# Designing an antibody against a Streptomyces repeat protein

The target is a tetratricopeptide repeat protein from Streptomyces, possibly a single domain of it. The binding site spans several helices and a short connecting loop.

Target sequence: MLSRHNLASALARQGEHAEAARLLQQALDDHARVLGVTHPHTLASRDSLGLALDAMGEHAEAVRLHRQTLDDRIRVLGSNHPATSTSRHILASALARMGEREEAVRLATTDPR

Starting antibody Fv: VH: QVQLQESGPGLVAPSQSLSITCTVSGFSLTSYRVNWVRQPPGKGLEWLGMIGSDGDTNYNSALKSRLSISKDNSKSQVFLKMNSLHTDDTARYYCARGFRGAMNYWGQGTTVTVSS VL: DIVLTQSPASLSASVGETVTITCRASGNLKDMVAWYQQKQGKSPQLLVYYADKLADGVPSRFSGSGSGTQYSLKINSLQPDDFGSYYCQHKSNTFTFGGGTKLEIK

The two are predicted to dock like this:
């Protein structure tokens, strides 16, 4: 599970985003089955999958995954947790690339300090 | 709901050019890639090319010199142009939405006959 | 360029049987493989992506498997509605389709 995630990161750095996304989907499925849907490693795999999909130009798919992760982190960790803040910024960046700039700005300005 | 629909000329003479329009709804062309695929009568599927969310294009290497794919994001339209037609270009032409290295929504296709 | 060879080119099977269609490649596909069903006169429909992931709405009697240069689509408990043609597809920088397999129900 972790080694598959590390290989996917290396592939993404080489520009092999489609293969990275495939490996990250496998890691996500395995983490969800073994550790649970909202486990930190499962959520990290979903983050990485969304980033890989976004790099492939699958922006709507990436946004959907990042919304799910934000919702899960709010529920598990609370709105003010640093990991929840990271999820807001990731989602805001994906929305901006998709042209949803008003929502992206609202998310970026919601981050507590 | 996701839909794609091809509109083409039906009949075209050899040596002329083919222009087909794919009109999409239910998704944004800034969010998904669109592929062009053709199928000659009684034969298999042949990928022609694609246009990405950022407007990047890629083509079947055997056909690249005759193909051009473009789009208008605001009109939700993707365009296929093929030059120097032969009778072997007679086929049903499809547009299809990209999805994780595959194509998950297809238009009905439009038949183009290349004949004198 | 990678070449995909499907086998068999055609086959006949009875309702309730299990069939397997194979896609062999001239190079490593890295599990970037999809399978499509095309019924007579209709558009192709996605069955499997990433070699073994079912697309939404596809019955679980369809499954994909394989690695490297050989991939398979398995159809358990054939239904009358499963007849038609099946295509494998690989994606790299470009896309390539297999030649197709025509499945006829006895």
């Amino acid at each position: 599970m972790l080694s598959r995630h590390n290989l996917a990161s290396a592939l993404a750095r080489q520009g092999e985003h489609a293969e990275a996304a495939r490996l990250l989907q496998q890691a996500l499925d395995d983490h969800a089955r073994v550790l649970g849907v909202t486990h930190p490693h499962t959520l990290a795999s979903r983050d990485s999958l969304g980033l890989a999909l976004d790099a492939m130009g699958e922006h709507a798919e990436a946004v959907r995954l990042h919304r799910q992760t934000l919702d899960d982190r709010i529920r598990v960790l609370g709105s003010n947790h640093p990991a929840t803040s990271t999820s807001r910024h990731i989602l805001a960046s994906a929305l901006a690339r998709m042209g949803e700039r008003e929502e992206a700005v609202r998310l970026a300005t919601t981050d507590p300090r | 709901q996701v839909q794609l629909q091809e509109s083409g000329p039906g009949l075209v003479a050899p040596s002329q050019s083919l222009s087909i329009t794919c009109t999409v709804s239910g998704f944004s062309l800034t969010s998904y890639r669109v592929n062009w695929v053709r199928q000659p009568p009684g034969k298999g599927l042949e990928w022609l090319g694609m246009i990405g969310s950022d407007g990047d294009t890629n083509y079947n290497s055997a056909l690249k010199s005759r193909l051009s794919i473009s789009k208008d994001n605001s009109k939700s339209q993707v365009f296929l142009k093929m030059n120097s037609l032969h009778t072997d270009d007679t086929a049903r032409y499809y547009c299809a939405r990209g999805f994780r290295g595959a194509m998950n929504y297809w238009g009905q296709g439009t038949t183009v006959t290349v004949s004198s | 360029d990678i070449v995909l060879t499907q086998s068999p080119a055609s086959l006949s099977a009875s309702v309730g049987e299990t069939v397997t269609i194979t896609c062999r490649a001239s190079g490593n596909l890295k599990d970037m493989v999809a399978w499509y069903q095309q019924k007579q006169g209709k558009s192709p429909q996605l069955l499997v992506y990433y070699a073994d992931k079912l697309a939404d709405g596809v019955p679980s009697r369809f499954s994909g498997s394989g690695s490297g240069t050989q991939y398979s689509l398995k159809i358990n408990s054939l239904q009358p509605d499963d007849f038609g043609s099946y295509y494998c597809q690989h994606k790299s920088n470009t896309f390539t389709f297999g030649g197709g397999t025509k499945l006829e129900i006895k």

Every structure and outcome here is computed, not measured. Residues are numbered sequentially along each chain.

## Opposite sides of the site

Consider S to K at heavy-chain position 53 and Y to H at light-chain position 50. The serine hydrogen-bonds to target H59, and the tyrosine rests against target A21, R22 and Q25. Does the pair raise, lower or preserve predicted binding?

It lowers it, and no reliable pose emerges. Lysine may be too long, or histidine may cover the helix less well.

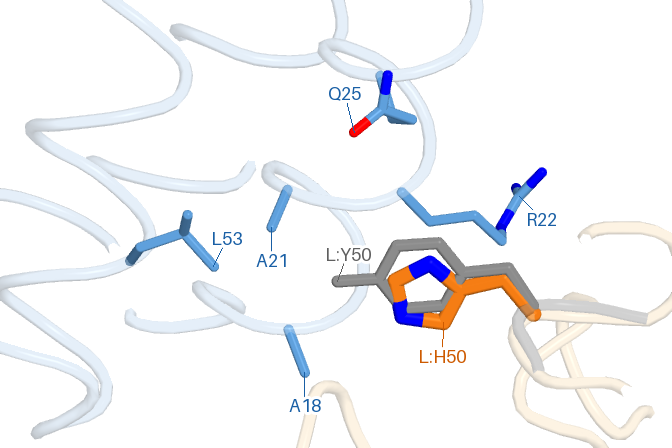
Y to H at light-chain position 50 is overlaid on the earlier pose, with the old side chain gray, the new orange, and target A18, A21, R22, Q25 and L53 blue. The close-ups each come from a single predicted structure, whose polar contacts are dashed; a bond that most other predictions lack is treated as absent in the text.

Heavy-chain R33 hydrogen-bonds to the target's M56 backbone, and light-chain K53 forms a salt bridge with target D29. Would R to N at position 33 and K to R at position 53 be expected to raise or lower binding?

Raise it, most likely, making this the current lead. Both interactions survive, and R53 also lies against target Q25, although heavy-chain R100 loses its salt bridge to target E61. The compact asparagine or broader arginine may fit better.

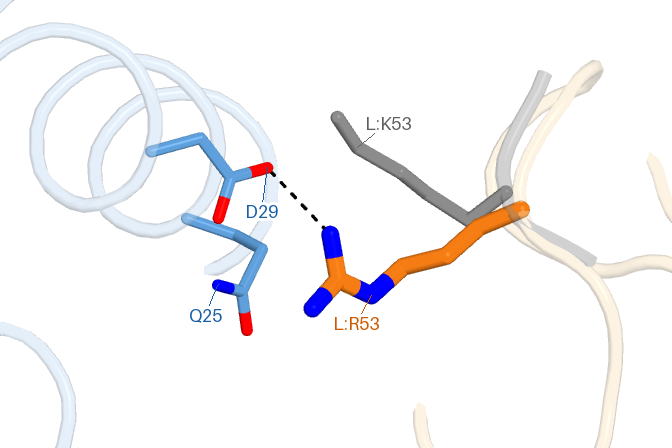
K to R at light-chain position 53 appears with target Q25 and D29.

## The central heavy-chain loop

Heavy-chain R100 hydrogen-bonds to target Q25 and, through backbone, E58, and touches target L53. Light-chain D31 pairs with target R22. True or false: R to L at position 100 with D to E at position 31 weakens predicted binding?

True, severely, and no dependable pose remains. Leucine cannot reproduce arginine's polar side-chain bonds, a plausible cause that this round does not isolate.

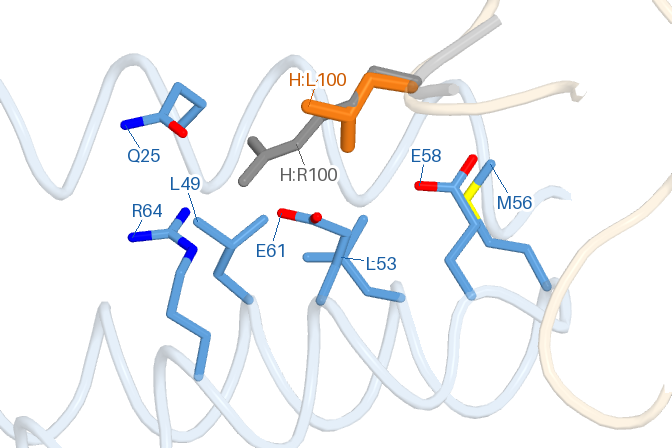
R to L at heavy-chain position 100 is overlaid on the earlier pose near target Q25, L53, E58 and E61.

Heavy-chain G98 grazes target E58, while F99 leans on target E61. With G to N at position 98 and F to I at position 99, is modelled binding better, worse or the same?

About the same, so the lead stands. Both contacts persist and heavy-chain R100 regains its salt bridge. The aromatic ring seems dispensable.

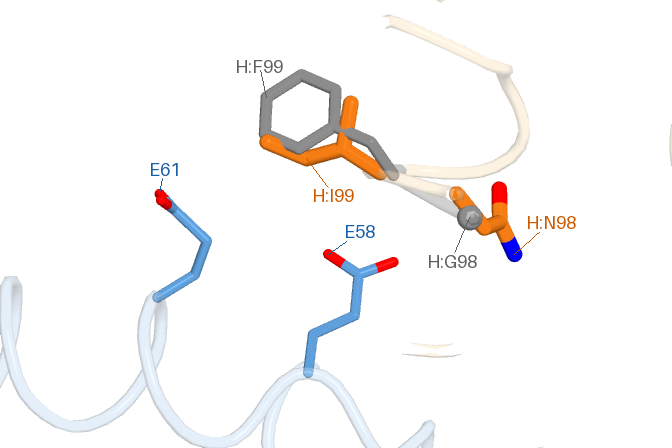
Heavy-chain G to N at position 98 and F to I at position 99 appear with target E58 and E61.

## The flanking loops

Heavy-chain S31 bonds backbone to backbone with target H59 and touches target A60. Light-chain K30 has a salt bridge to target E19 and a backbone hydrogen bond to target R22. Does S to G at position 31 with K to N at position 30 cost predicted affinity?

No, it gains, and both substitutions carry forward. G31 bonds to the backbones of target H59 and A60, while N30 only rests against target E19. Glycine may allow a closer backbone approach.

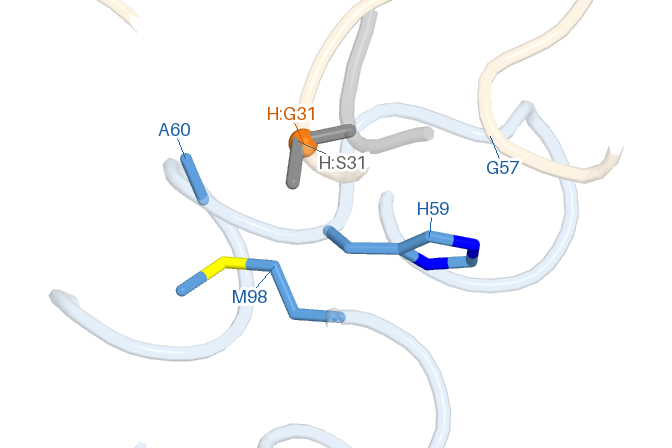
S to G at heavy-chain position 31 appears with target G57, H59, A60 and M98.

For G to Y at heavy-chain position 31, the residue making those backbone bonds, which way does predicted binding move?

Sharply downward, with no trustworthy pose. A bulky ring probably cannot fit where the backbones meet.

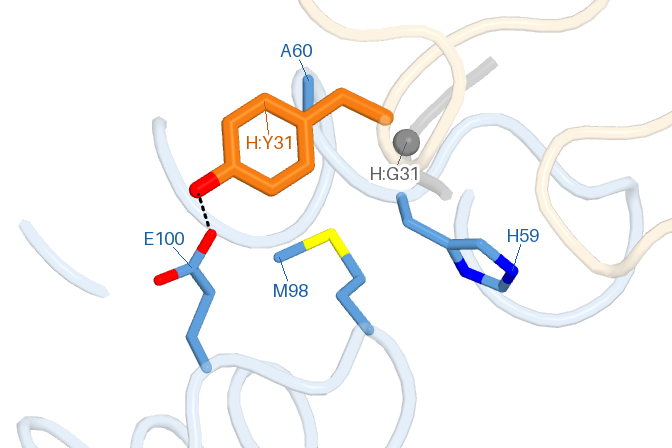
G to Y at heavy-chain position 31 appears with target H59, A60, M98 and E100.

Consider D to N at heavy-chain position 56, which has no lasting target contact. Does it raise, lower or preserve computed binding?

It raises it, giving a new lead. Asparagine makes no lasting contact either, and heavy-chain R100 loses its salt bridge, so the contacts do not explain the gain.

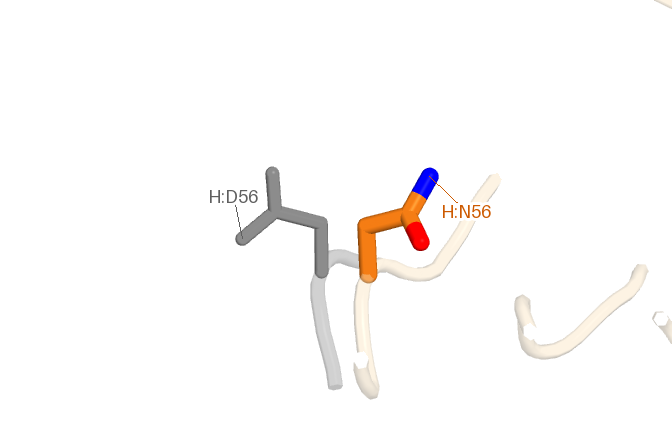
D to N at heavy-chain position 56 appears with no target residue nearby.

## Around target E19, R22 and E58

Heavy-chain G98 brushes target E58, and light-chain Y50 covers target R22 and Q25. Relative to the current lead, would G to D at position 98 and Y to H at position 50 be expected to raise or lower binding?

Lower it greatly, with no reliable pose. Aspartate may repel target E58, and histidine has now featured in two setbacks, though never alone.

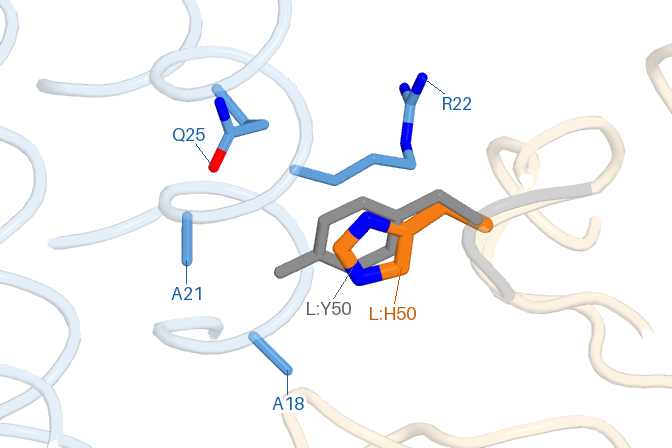
Y to H at light-chain position 50 appears with target A18, A21, R22 and Q25.

True or false: G to A at heavy-chain position 98, beside target E58, with D to E at light-chain position 31, salt-bridged to target R22, weakens predicted binding?

False; it barely shifts, and the lead stands. Glutamate keeps the bridge, suggesting that leucine at heavy-chain position 100 caused the third round's loss.

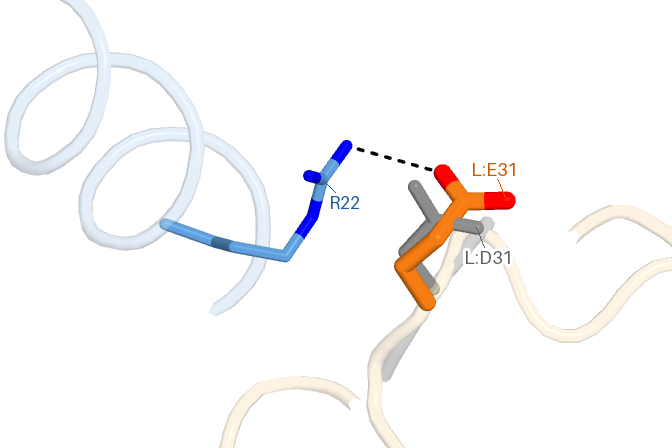
D to E at light-chain position 31 appears with target R22.

Light-chain N30 now touches and hydrogen-bonds to target E19, with a backbone bond to target R22. Is N to Y at position 30 better, worse or the same for predicted binding?

Worse. Tyrosine keeps the packing and backbone bond but loses the hydrogen bond to target E19, which probably suits a small polar partner.

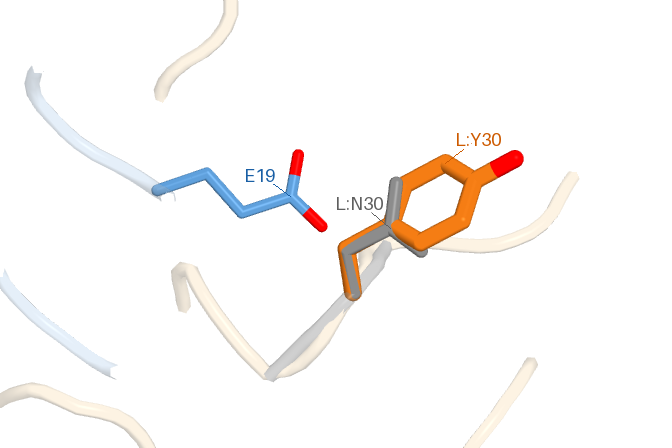
N to Y at light-chain position 30 appears with target E19.

## Around target H59 and E61

Heavy-chain D54 hydrogen-bonds to target H59, while light-chain N93 has no stable contact. Does D to N at position 54 with N to K at position 93 cost predicted affinity?

No, it is roughly preserved, and the lead stands. The hydrogen bond disappears and K93 just reaches target E16, so that bond appears nonessential.

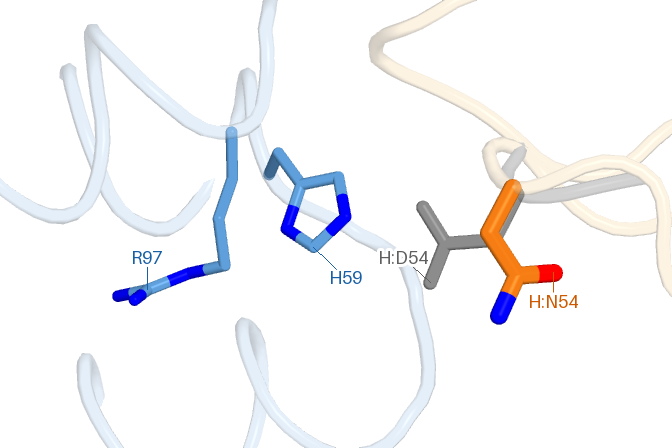
D to N at heavy-chain position 54 appears with target H59 and R97.

For heavy-chain D to E at position 54, the partner of target H59, and G to R at position 98, beside target E58, which way does modelled binding move?

Downward. E54 keeps its bond, but R98 finds no stable partner and heavy-chain Y32 loses a hydrogen bond to target E61. Arginine's bulk may disturb the loops.

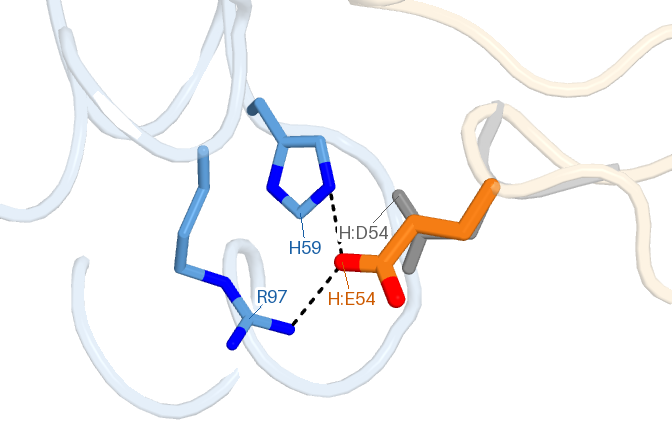
D to E at heavy-chain position 54 appears with target H59 and R97.

Consider heavy-chain Y to R at position 32 and N to D at position 33. The tyrosine lies against target A60 and E61, and the asparagine bonds to the target's M56 backbone. Is predicted binding raised, lowered or preserved?

Greatly lowered, leaving the pose uncertain. Losing the ring may remove useful packing, and aspartate's side chain cannot donate a hydrogen bond to a backbone carbonyl.

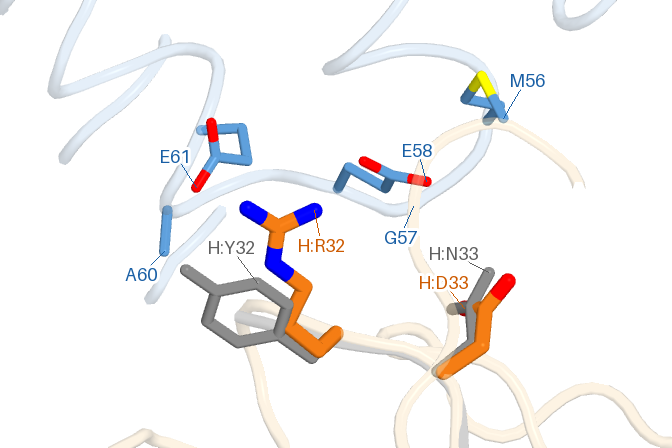
Heavy-chain Y to R at position 32 and N to D at position 33 are overlaid on the earlier pose near target M56, A60 and E61.

## The third loops and the rim

Heavy-chain F99 now skims target E58 and E61, and G101 skims target M56 and E58. Would F to L at position 99 and G to A at position 101 be expected to raise or lower binding?

Neither, so the lead stands. Leucine settles against target E61 and alanine keeps glycine's faint contacts, suggesting room for modest substitutions.

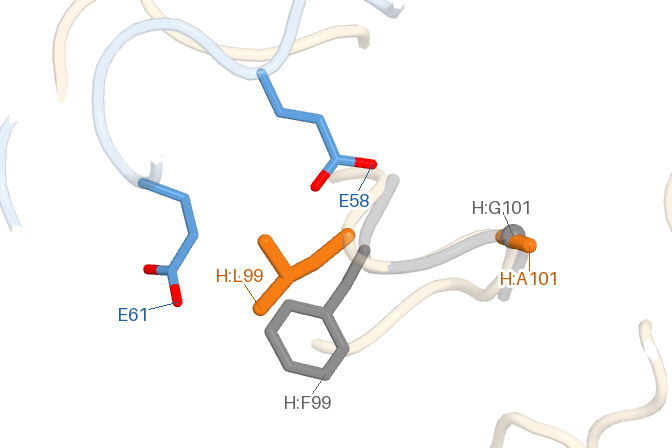
Heavy-chain F to L at position 99 and G to A at position 101 appear with target E58 and E61.

Heavy-chain S28 grazes target M98, and light-chain K91 rests on target A18. True or false: S to G at position 28 with K to L at position 91 weakens predicted binding?

False; it strengthens, and both substitutions are kept. Neither new residue holds a target contact, so the cause is unclear.

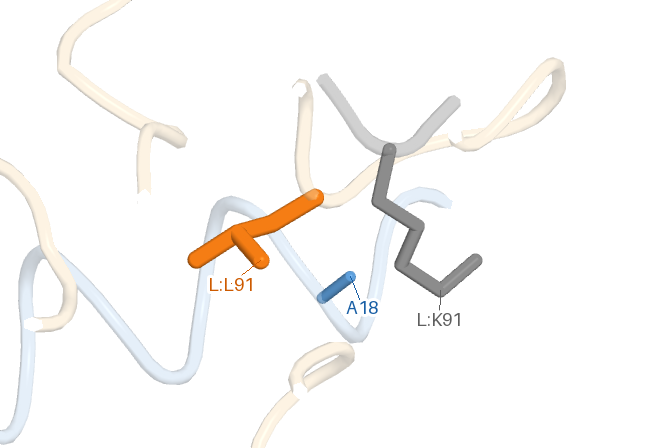
K to L at light-chain position 91 appears with target A18.

Heavy-chain R100 engages target Q25, L53, E58 and E61, while G101 brushes target M56 and E58. With R to Q at position 100 and G to T at position 101, is predicted binding better, worse or the same?

Far worse, without a credible pose. Glutamine lacks the charge that probably suits this acidic patch, and threonine may crowd the loop.

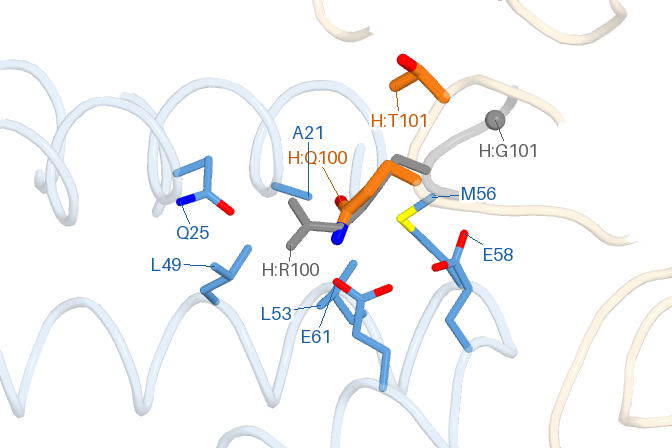
Heavy-chain R to Q at position 100 and G to T at position 101 are overlaid on the earlier pose near target Q25, L53, M56, E58 and E61.

## The whole interface

The best design comes from round fifteen and is predicted to bind far better than the start. It gains heavy-chain G28, G31, N33 and N56, and light-chain N30, R53 and L91.

Final sequence: VH: QVQLQESGPGLVAPSQSLSITCTVSGFGLTGYNVNWVRQPPGKGLEWLGMIGSDGNTNYNSALKSRLSISKDNSKSQVFLKMNSLHTDDTARYYCARGFRGAMNYWGQGTTVTVSS VL: DIVLTQSPASLSASVGETVTITCRASGNLNDMVAWYQQKQGKSPQLLVYYADRLADGVPSRFSGSGSGTQYSLKINSLQPDDFGSYYCQHLSNTFTFGGGTKLEIK

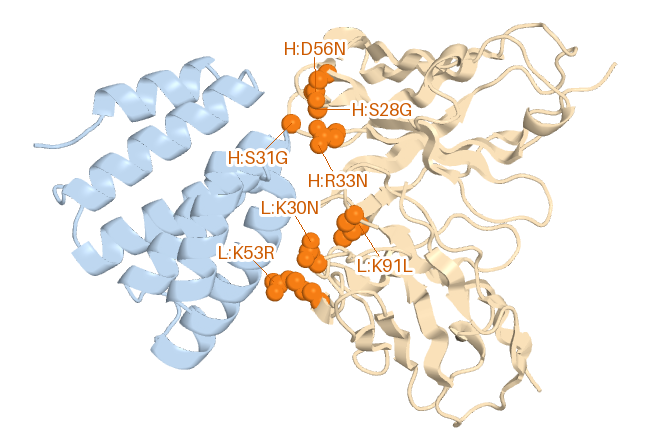
The final complex shows the target in pale blue, the binder in pale orange and the substituted side chains as orange spheres.

On the heavy chain, the predictions favor arginine at position 100, reaching target Q25, L53 and E61. They also favor glycine at 31, tyrosine at 32 and a compact hydrogen-bond donor at 33, following the target from M56 to A60. Away from direct contact, asparagine is preferred to aspartate at heavy-chain position 56.

On the light chain, they favor a small polar residue at 30 for target E19, an acid at 31 for target R22, tyrosine at 50 over target R22 and Q25, and arginine at 53 for target D29.

The clearest things to avoid are tyrosine at heavy-chain position 31 and at light-chain position 30, each tested alone. Less certainly, since the substitutions came in pairs, the predictions discourage charge at heavy-chain position 98 and replacing heavy-chain Y32, heavy-chain R100 or light-chain Y50.